# Designing a minibinder against a Marinobacterium dehydrogenase

An arginine on one helix of the target, a dehydrogenase from Marinobacterium, is the landmark of this site. It offers a positive charge, an aliphatic stem to pack against and a backbone open to hydrogen bonding. Beside it lies a largely nonpolar patch with a polar rim.

The target sequence, possibly a single domain of the enzyme: MTDFHTYHLNLLKLAYNNLIKQPPFDDPAITSVDAEFLEQFAALTEGFEQHEPWVYEEGPLLISRLVRAYPHLVHLVARDLFWLFGGDCLHHMPDEELALFSQLDEARAEAERKGEAFDYLAERTRLFN

The starting binder, 91 residues long: HLSPEEVKELLEEFDEELEEAIAALREAQARGASEEELEEAEEAIRELHEEIFEILDAAEAENLRAGDLKTARMIDKYADSVAFKAYFTIN

In silico complex, binder last:
């Protein structure tokens, strides 16, 4: 059973670990701008792990910077993280995908209202096939 | 540095170019074009995005140095829009 928090934390860690292996992040001559992006991503991951609320203000900005500056690396970051942090990117997400994420969130909210454990990974897998 | 009006004209040109590239992909998809032709159309969008980003990043920096924060912010918002549109069109 993988709950909501663990599911997304694992996606953040996976994304970070994949990004650091790619240009420009794997370059010994990394620019200060690129290094700052990695530092912000790592800080966001740690803040999410510690349940810090600021991640929901900074997360959308980091997603925007990723897509804007690193278009060839965006595929390394799960769409679930775009939904999790939201922001302007959701105006461009396909309606079918928005509906699936909305259904998943409603299922989680229903389980919470009933005081039931929710296997987020299992339901996510079922809905997205 | 570009004036606010020159920036707006530049952004309109980029909008037209981006919409043309997106329309070309959509037409190829509707025709049932080959995987190779679809990949070429997708790559054209990615290359246009990268070109637009480089130009906008430079223009934003120039306007920040000139103290024109409103123009720099307008450029920044447009750069986000281009990036998201390109990404979600391809992916």
């Amino acid at each position: 059973m993988t709950d909501f928090h663990t599911y997304h934390l694992n996606l953040l860690k996976l994304a970070y670990n994949n990004l650091i292996k790619q240009p420009p992040f794997d370059d010994p001559a990394i620019t200060s701008v690129d290094a700052e992006f990695l530092e912000q991503f790592a800080a966001l991951t740690e803040g999410f792990e510690q349940h810090e609320p600021w991640v929901y203000e900074e997360g959308p900005l980091l997603i925007s910077r990723l897509v804007r500056a690193y278009p060839h690396l965006v595929h390394l970051v799960a769409r679930d993280l775009f939904w999790l942090f939201g922001g302007d990117c959701l105006h461009h997400m396909p309606d079918e995908e928005l509906a699936l994420f909305s259904q998943l969130d409603e299922a989680r909210a229903e389980a919470e209202r009933k005081g039931e454990a929710f296997d987020y990974l299992a339901e996510r897998t079922r809905l997205f096939n | 540095h570009l004036s606010p009006e020159e920036v707006k004209e530049l952004l309109e040109e980029f909008d037209e170019e981006l919409e043309e590239a997106i329309a070309a992909l959509r037409e190829a998809q509707a025709r049932g074009a080959s995987e190779e032709e679809l990949e070429e159309a997708e790559e054209a969008i990615r290359e246009l995005h990268e070109e637009i980003f480089e130009i906008l990043d430079a223009a934003e920096a120039e306007n920040l140095r000139a103290g024109d924060l409103k123009t720099a912010r307008m450029i920044d918002k447009y750069a986000d829009s281009v990036a998201f549109k390109a990404y979600f069109t391809i992916n």

Every statement about binding rests on a prediction of the interface, so structures and outcomes alike are computed rather than measured.

At the start, binder residues His49 and Phe53 on helix 2, and Asp76, Ala79, Asp80 and Ala83 on helix 3, surround that arginine, target Arg68. Further along helix 3, Phe84, Tyr87 and Phe88 cover the neighbouring patch. All mutations are in the binder. Each design is made from, and compared with, the best one so far, called the template.

## Around target Ser64 and Arg68

The first design combines D76T and F84Y, both in helix 3, and predicted affinity is essentially unchanged. Binder Asp76 forms a salt bridge with target Arg68, which threonine only grazes. Tyrosine at 84 keeps the phenylalanine's packing against target Ser64, Val67, Asp88, Cys89 and His92, and adds a hydrogen bond to the Ser64 backbone. The mutations may each be neutral, or they may cancel. The starting sequence remains the template.

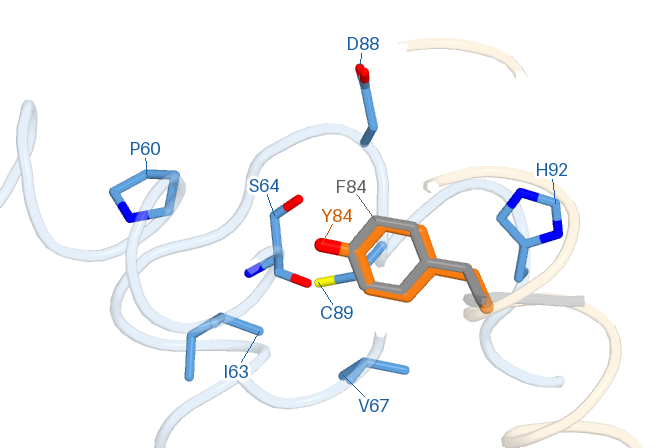
F84Y beside target Ser64, Val67, Asp88, Cys89 and His92, with the old side chain in gray, the new one in orange and target residues in blue. These views use one predicted model apiece and draw its polar contacts as dashes; a bond that most other predictions lack is treated as absent in the text.

With H49R in helix 2 and D80N in helix 3, predicted affinity rises. Like the histidine, binder Arg49 rests on target Pro71 and hydrogen bonds to the Arg68 backbone, but it also reaches the backbone of target Val67. Binder Asn80 trades the aspartate's salt bridge to target Arg68 and hydrogen bond to Ser64 for a hydrogen bond to Arg68, and it removes a negative charge close to target Asp88. Elsewhere, binder Asp57 gains a salt bridge with Arg68, and binder Lys85 settles against target His92. Better backbone bonding and less repulsion are both plausible causes, and this design cannot separate them. It becomes the template.

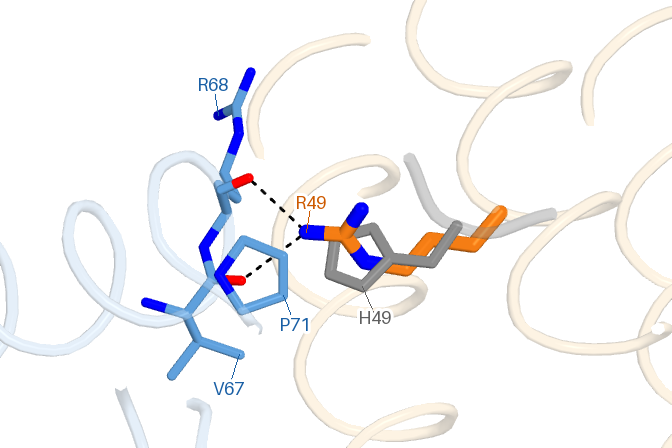
H49R with target Val67, Arg68 and Pro71.

A79T, in helix 3, leaves predicted affinity about level. Threonine packs against target Arg68, which the alanine hardly reaches, but binder Arg49 loses its bond to the Arg68 backbone and binder Phe84 loses contact with target Asp88. There seems to be room for a slightly larger side chain, with no net benefit. Alanine stays.

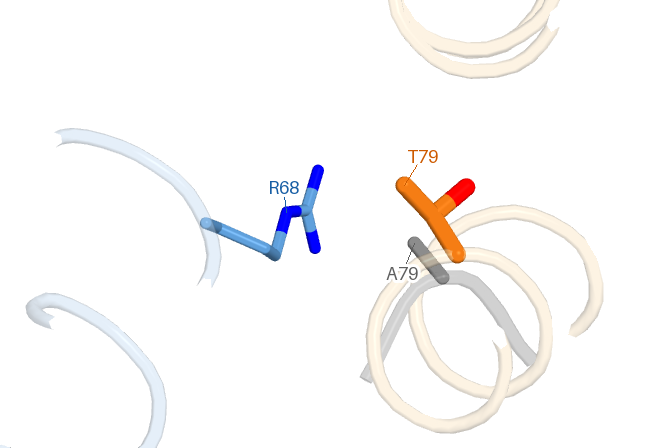
A79T next to target Arg68.

Pairing A79D with F84Y makes predicted affinity fall sharply. Binder Asp79 forms a salt bridge with target Arg68, and the tyrosine again bonds to the backbone of target Ser64. However, the pose shifts: binder Asp57 and Asn80 lose their bonds to Arg68, and binder Arg49 leaves target Pro71. Since F84Y is tolerated in the first design, suspicion falls on the aspartate competing for the arginine, though it is not tested alone. The template keeps neither mutation.

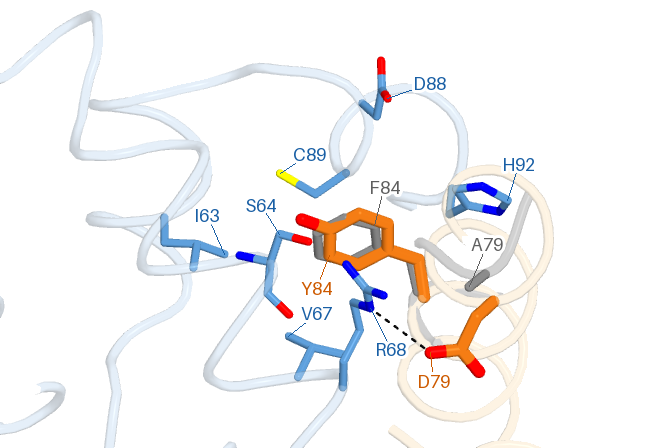
F84Y and A79D among target Ser64, Val67, Arg68, Asp88, Cys89 and His92.

## Helix 3 and the patch around target Cys89

K77R in helix 3, together with N91G at the binder's C-terminus, produces no appreciable change in predicted affinity. In the template, Lys77 only brushes target Asp88, and Asn91 does the same to target Arg79. Neither replacement holds a steady contact, and binder Arg49 loses its bond to the target Arg68 backbone. Both positions appear peripheral here, and the template stands.

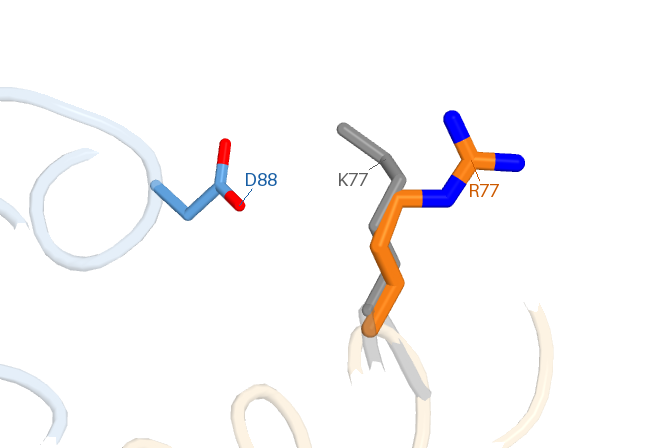
K77R near target Asp88.

The helix 3 mutations F84P and F88Y bring a large decrease in predicted affinity. In the template, Phe84 covers the surface around target Val67 and Cys89, while Phe88 lies against target Arg79, Phe82, Cys89, His92, Met93 and Pro94. The variant cannot be placed reliably on the target, so its contacts are unknown. Proline removes the aromatic ring and tends to break a helix, which makes it a likely cause, but the added hydroxyl at 88 may also contribute. Both are set aside.

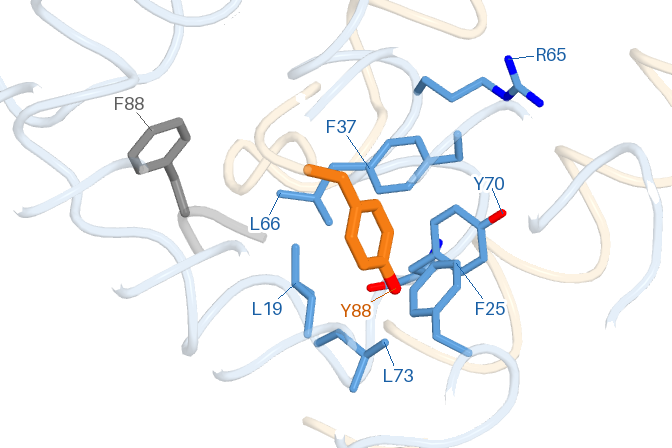
F88Y with the variant overlaid on the template's pose, showing target Leu19, Phe25, Phe37, Arg65, Leu66, Tyr70 and Leu73.

When S81N and F84N enter the same helix, predicted affinity falls steeply. Binder Asn81 gains a hydrogen bond to target His92, which the serine scarcely meets. Binder Asn84 still touches target Cys89 and His92 but gives up Ile63, Ser64, Val67 and Asp88, and the bond from binder Arg49 to the target Arg68 backbone also goes. A new polar contact apparently cannot make up for the surface that the ring buries. The template is unchanged.

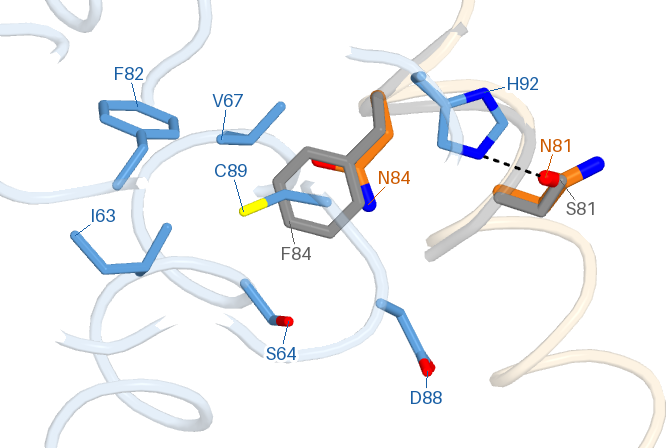
F84N and S81N with target Ile63, Ser64, Val67, Phe82, Asp88, Cys89 and His92.

Predicted affinity decreases with K77Y alone. Tyrosine, like lysine, makes only glancing contact with target Asp88. Binder Arg49 loses its bond to the target Arg68 backbone, but that also happens in designs with unchanged predicted affinity, so the contacts do not explain the result. Lysine is retained.

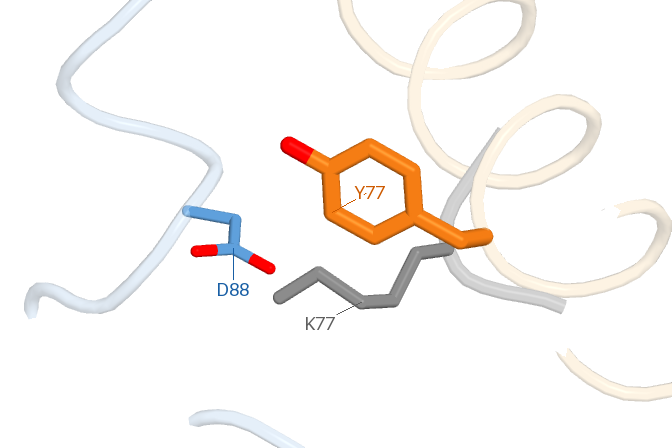
K77Y beside target Asp88.

## The surface around target Arg68 and Pro71

D76E lengthens an acidic side chain on helix 3, and predicted affinity falls. The charge is the same, yet glutamate fails to keep the aspartate's salt bridge with target Arg68. Binder Asn80 and Arg49 also lose their hydrogen bonds to that residue. The first design gives up the same salt bridge at no net cost, so the wider disturbance may be what matters here. Aspartate stays.

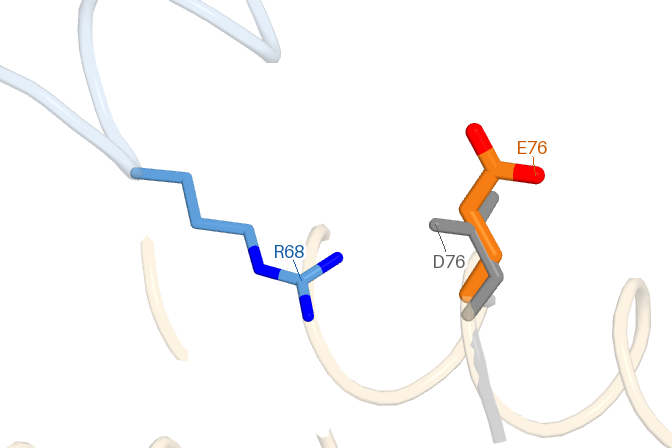
D76E with target Arg68.

Combining L11E in helix 1 with E50N in helix 2 increases predicted affinity. Binder position 11 has no lasting contact with the target before or after, and position 50 loses only a faint contact with target Pro71. Binder Asp76 gains a backbone hydrogen bond to target Arg68, while binder Arg49 loses its bond to that residue's backbone. The contacts offer no clear explanation, and any effect may be indirect. Both mutations pass into the template.

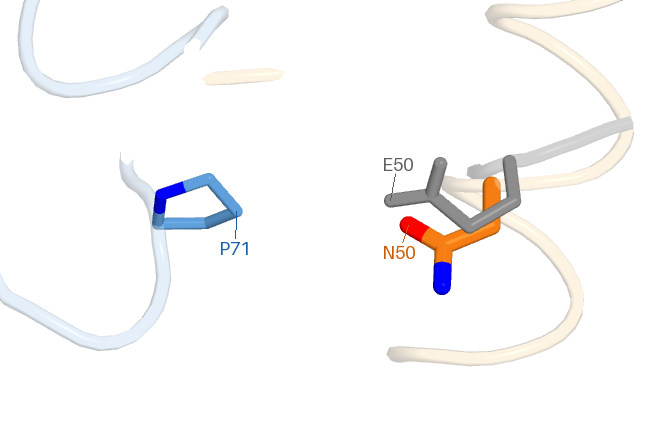
E50N near target Pro71.

With the single helix 2 mutation F53V, predicted affinity rises sharply. The phenylalanine packs against target Arg68, whereas valine is almost out of reach. Meanwhile, binder Arg49 gains hydrogen bonds to the backbone of target Val67 and Arg68. A reasonable inference is that the bulky ring crowds this polar region, and that a smaller side chain lets its neighbours settle. This design is the new template.

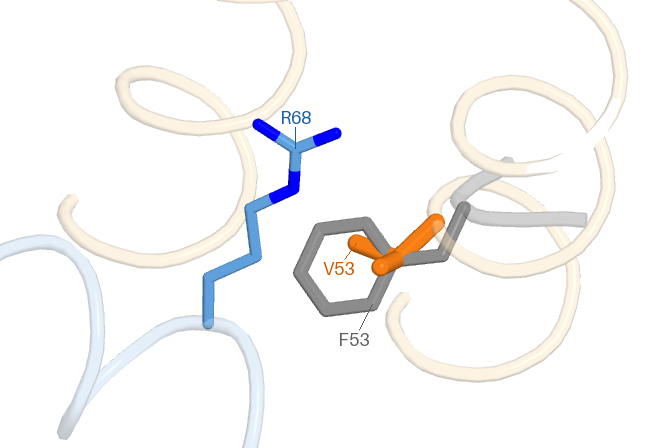
F53V beside target Arg68.

## The aromatic face of helix 3 and the polar contacts of helix 2

F84K and F88R put positive charges on helix 3, and predicted affinity decreases greatly. The binder takes a different pose, in which neither new side chain stays in touch with the target. The two phenylalanines span the patch from target Val67 to Pro94. Charged groups are costly to bury on such a surface, and target Arg79 may also repel them. Neither mutation is kept.

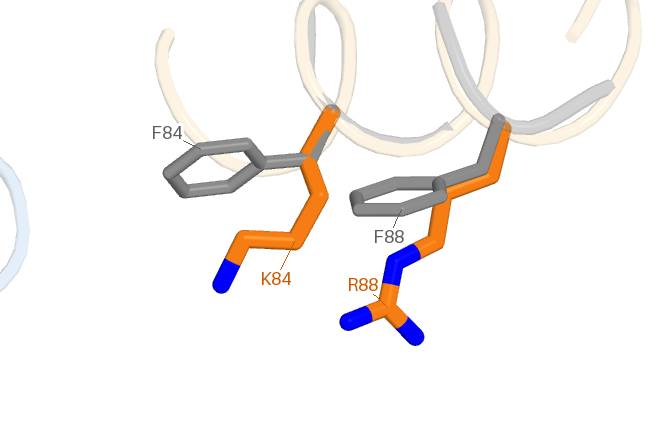
F88R and F84K with the template overlaid on the variant's pose, where no target residue is near enough to draw.

For D57E in helix 2, the result is a fall in predicted affinity. Aspartate and glutamate both form a salt bridge with target Arg68, so the contacts leave the difference unexplained. The longer side chain may pay more to hold the same interaction. The template keeps Asp57.

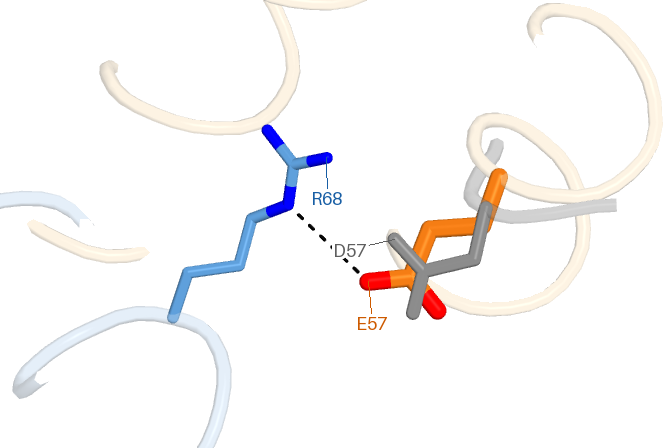
D57E with target Arg68.

A design carrying R49Y in helix 2 and Y87F in helix 3 shows a large fall in predicted affinity. Binder Tyr49 reproduces the arginine's backbone hydrogen bonds and its contact with target Pro71, though without the charge. Binder Phe87 still lies against target Val74, Arg79 and Phe82, but it lacks the tyrosine's hydrogen bond to Arg79 and no longer meets Val67. Binder Lys85 also leaves target His92. The missing hydroxyl is the most visible explanation, but either mutation could be responsible, and both are dropped.

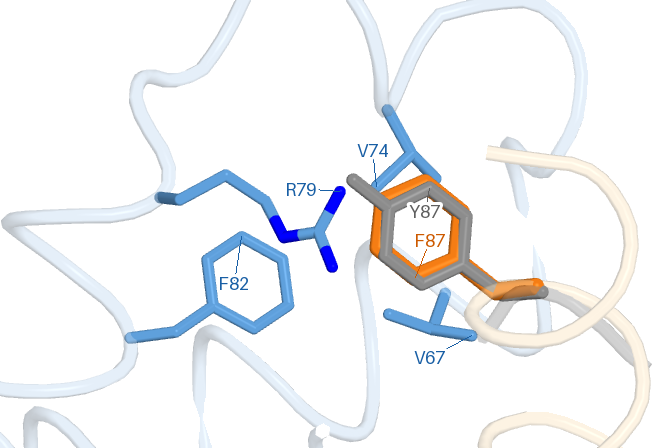
Y87F among target Val67, Val74, Arg79 and Phe82.

Predicted affinity falls far below the template's with R49K and F84D. The binder sits differently on the target, and neither position keeps a stable contact. Lysine preserves the charge at 49 but lacks arginine's broad array of hydrogen bond donors. Aspartate at 84 removes the ring and, in the old pose, would face the like charge of target Asp88. Either could unseat the binder, and the template stays as it is.

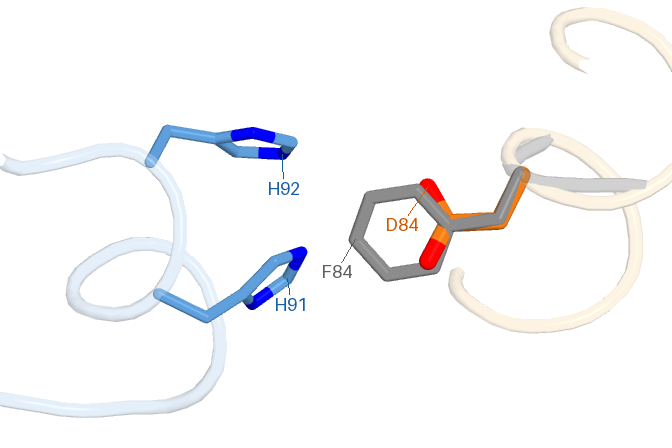
F84D with the template overlaid on the variant's pose, showing target His91 and His92.

R49W, paired with N91D at the C-terminus, decreases predicted affinity by a wide margin. Tryptophan spreads over target Val67, Pro71 and Val74 and keeps the bond to the Val67 backbone, but loses the one to Arg68. Binder Asp91 loses the backbone hydrogen bond that Asn91 makes to target Arg79 in this template, and forms no salt bridge in its place. Binder Val53 gains contact with target Arg68, while binder Lys85 parts from target His92. The extra packing seems a poor exchange for the polar contacts, and neither mutation is adopted.

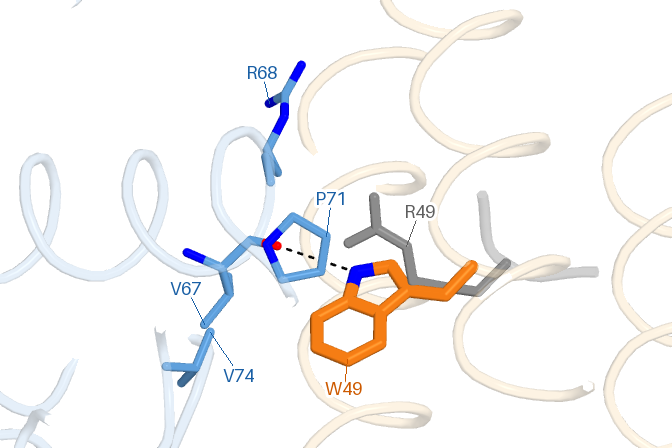
R49W with target Val67, Arg68, Pro71 and Val74.

With A79L and F84I in helix 3, predicted affinity falls heavily. Leucine lies against target Arg68, as alanine does in this template, and binder Arg49 adds packing there too. Isoleucine keeps target Val67, Cys89 and His92 but misses Ser64 and Asp88. This suggests that position 84 needs the reach of a flat ring as well as hydrophobicity, although crowding by the leucine cannot be excluded. Neither is carried forward.

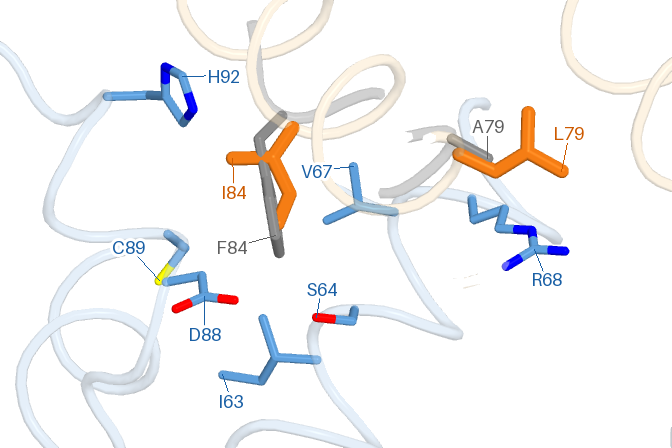
F84I and A79L among target Ser64, Val67, Arg68, Asp88, Cys89 and His92.

## The interface as a whole

The best design carries L11E, H49R, E50N, F53V and D80N. Its predicted affinity is far above that of the starting binder, and its interface is modelled with confidence.

Its sequence: HLSPEEVKELEEEFDEELEEAIAALREAQARGASEEELEEAEEAIRELRNEIVEILDAAEAENLRAGDLKTARMIDKYANSVAFKAYFTIN

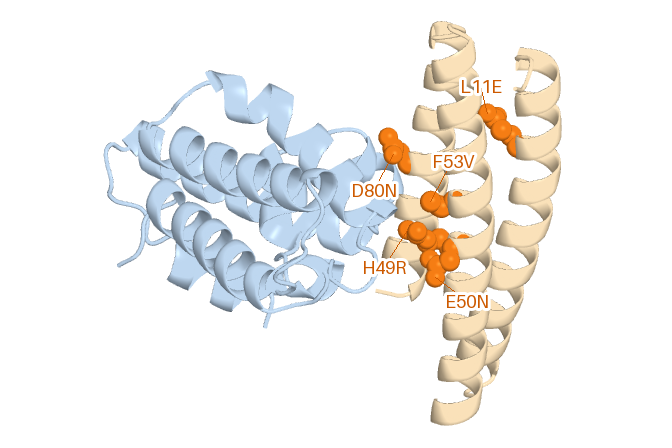
The whole final complex, with the target in pale blue, the binder in pale orange and the side chains that differ from the start as orange spheres.

On the nonpolar patch, the predictions favor an aromatic helix face made of binder Phe84, Tyr87 and Phe88, with the tyrosine hydrogen bonding to target Arg79. Every design without an aromatic ring at 84 has far lower predicted affinity, although each also carries a second mutation. The evidence for 87 and 88 likewise comes from paired mutations. At the edge of the patch, binder Lys85 rests on target His92, and the backbone of binder Asn91 bonds to target Arg79.

Around target Arg68, they favor an uncrowded polar cradle. Binder Asp57, Glu60 and Asp76 supply salt bridges, with aspartate preferred over glutamate at 57 and 76, and binder Asn80 adds a hydrogen bond without placing a charge near target Asp88. Small side chains line the cradle at binder positions 53, 79 and 83, and valine in place of phenylalanine at 53 is the one gain traceable to a single mutation. Arginine is the favored residue at 49, where it reaches the backbone of target Val67 and Arg68 and lies against Pro71.

The predictions argue against charge, proline or small polar residues in the aromatic face, and against aromatic bulk at binder positions 53 and 77. Less directly, they disfavor aspartate or leucine at 79. An added contact is often no improvement on this target, so each is best judged by what happens to the contacts around it.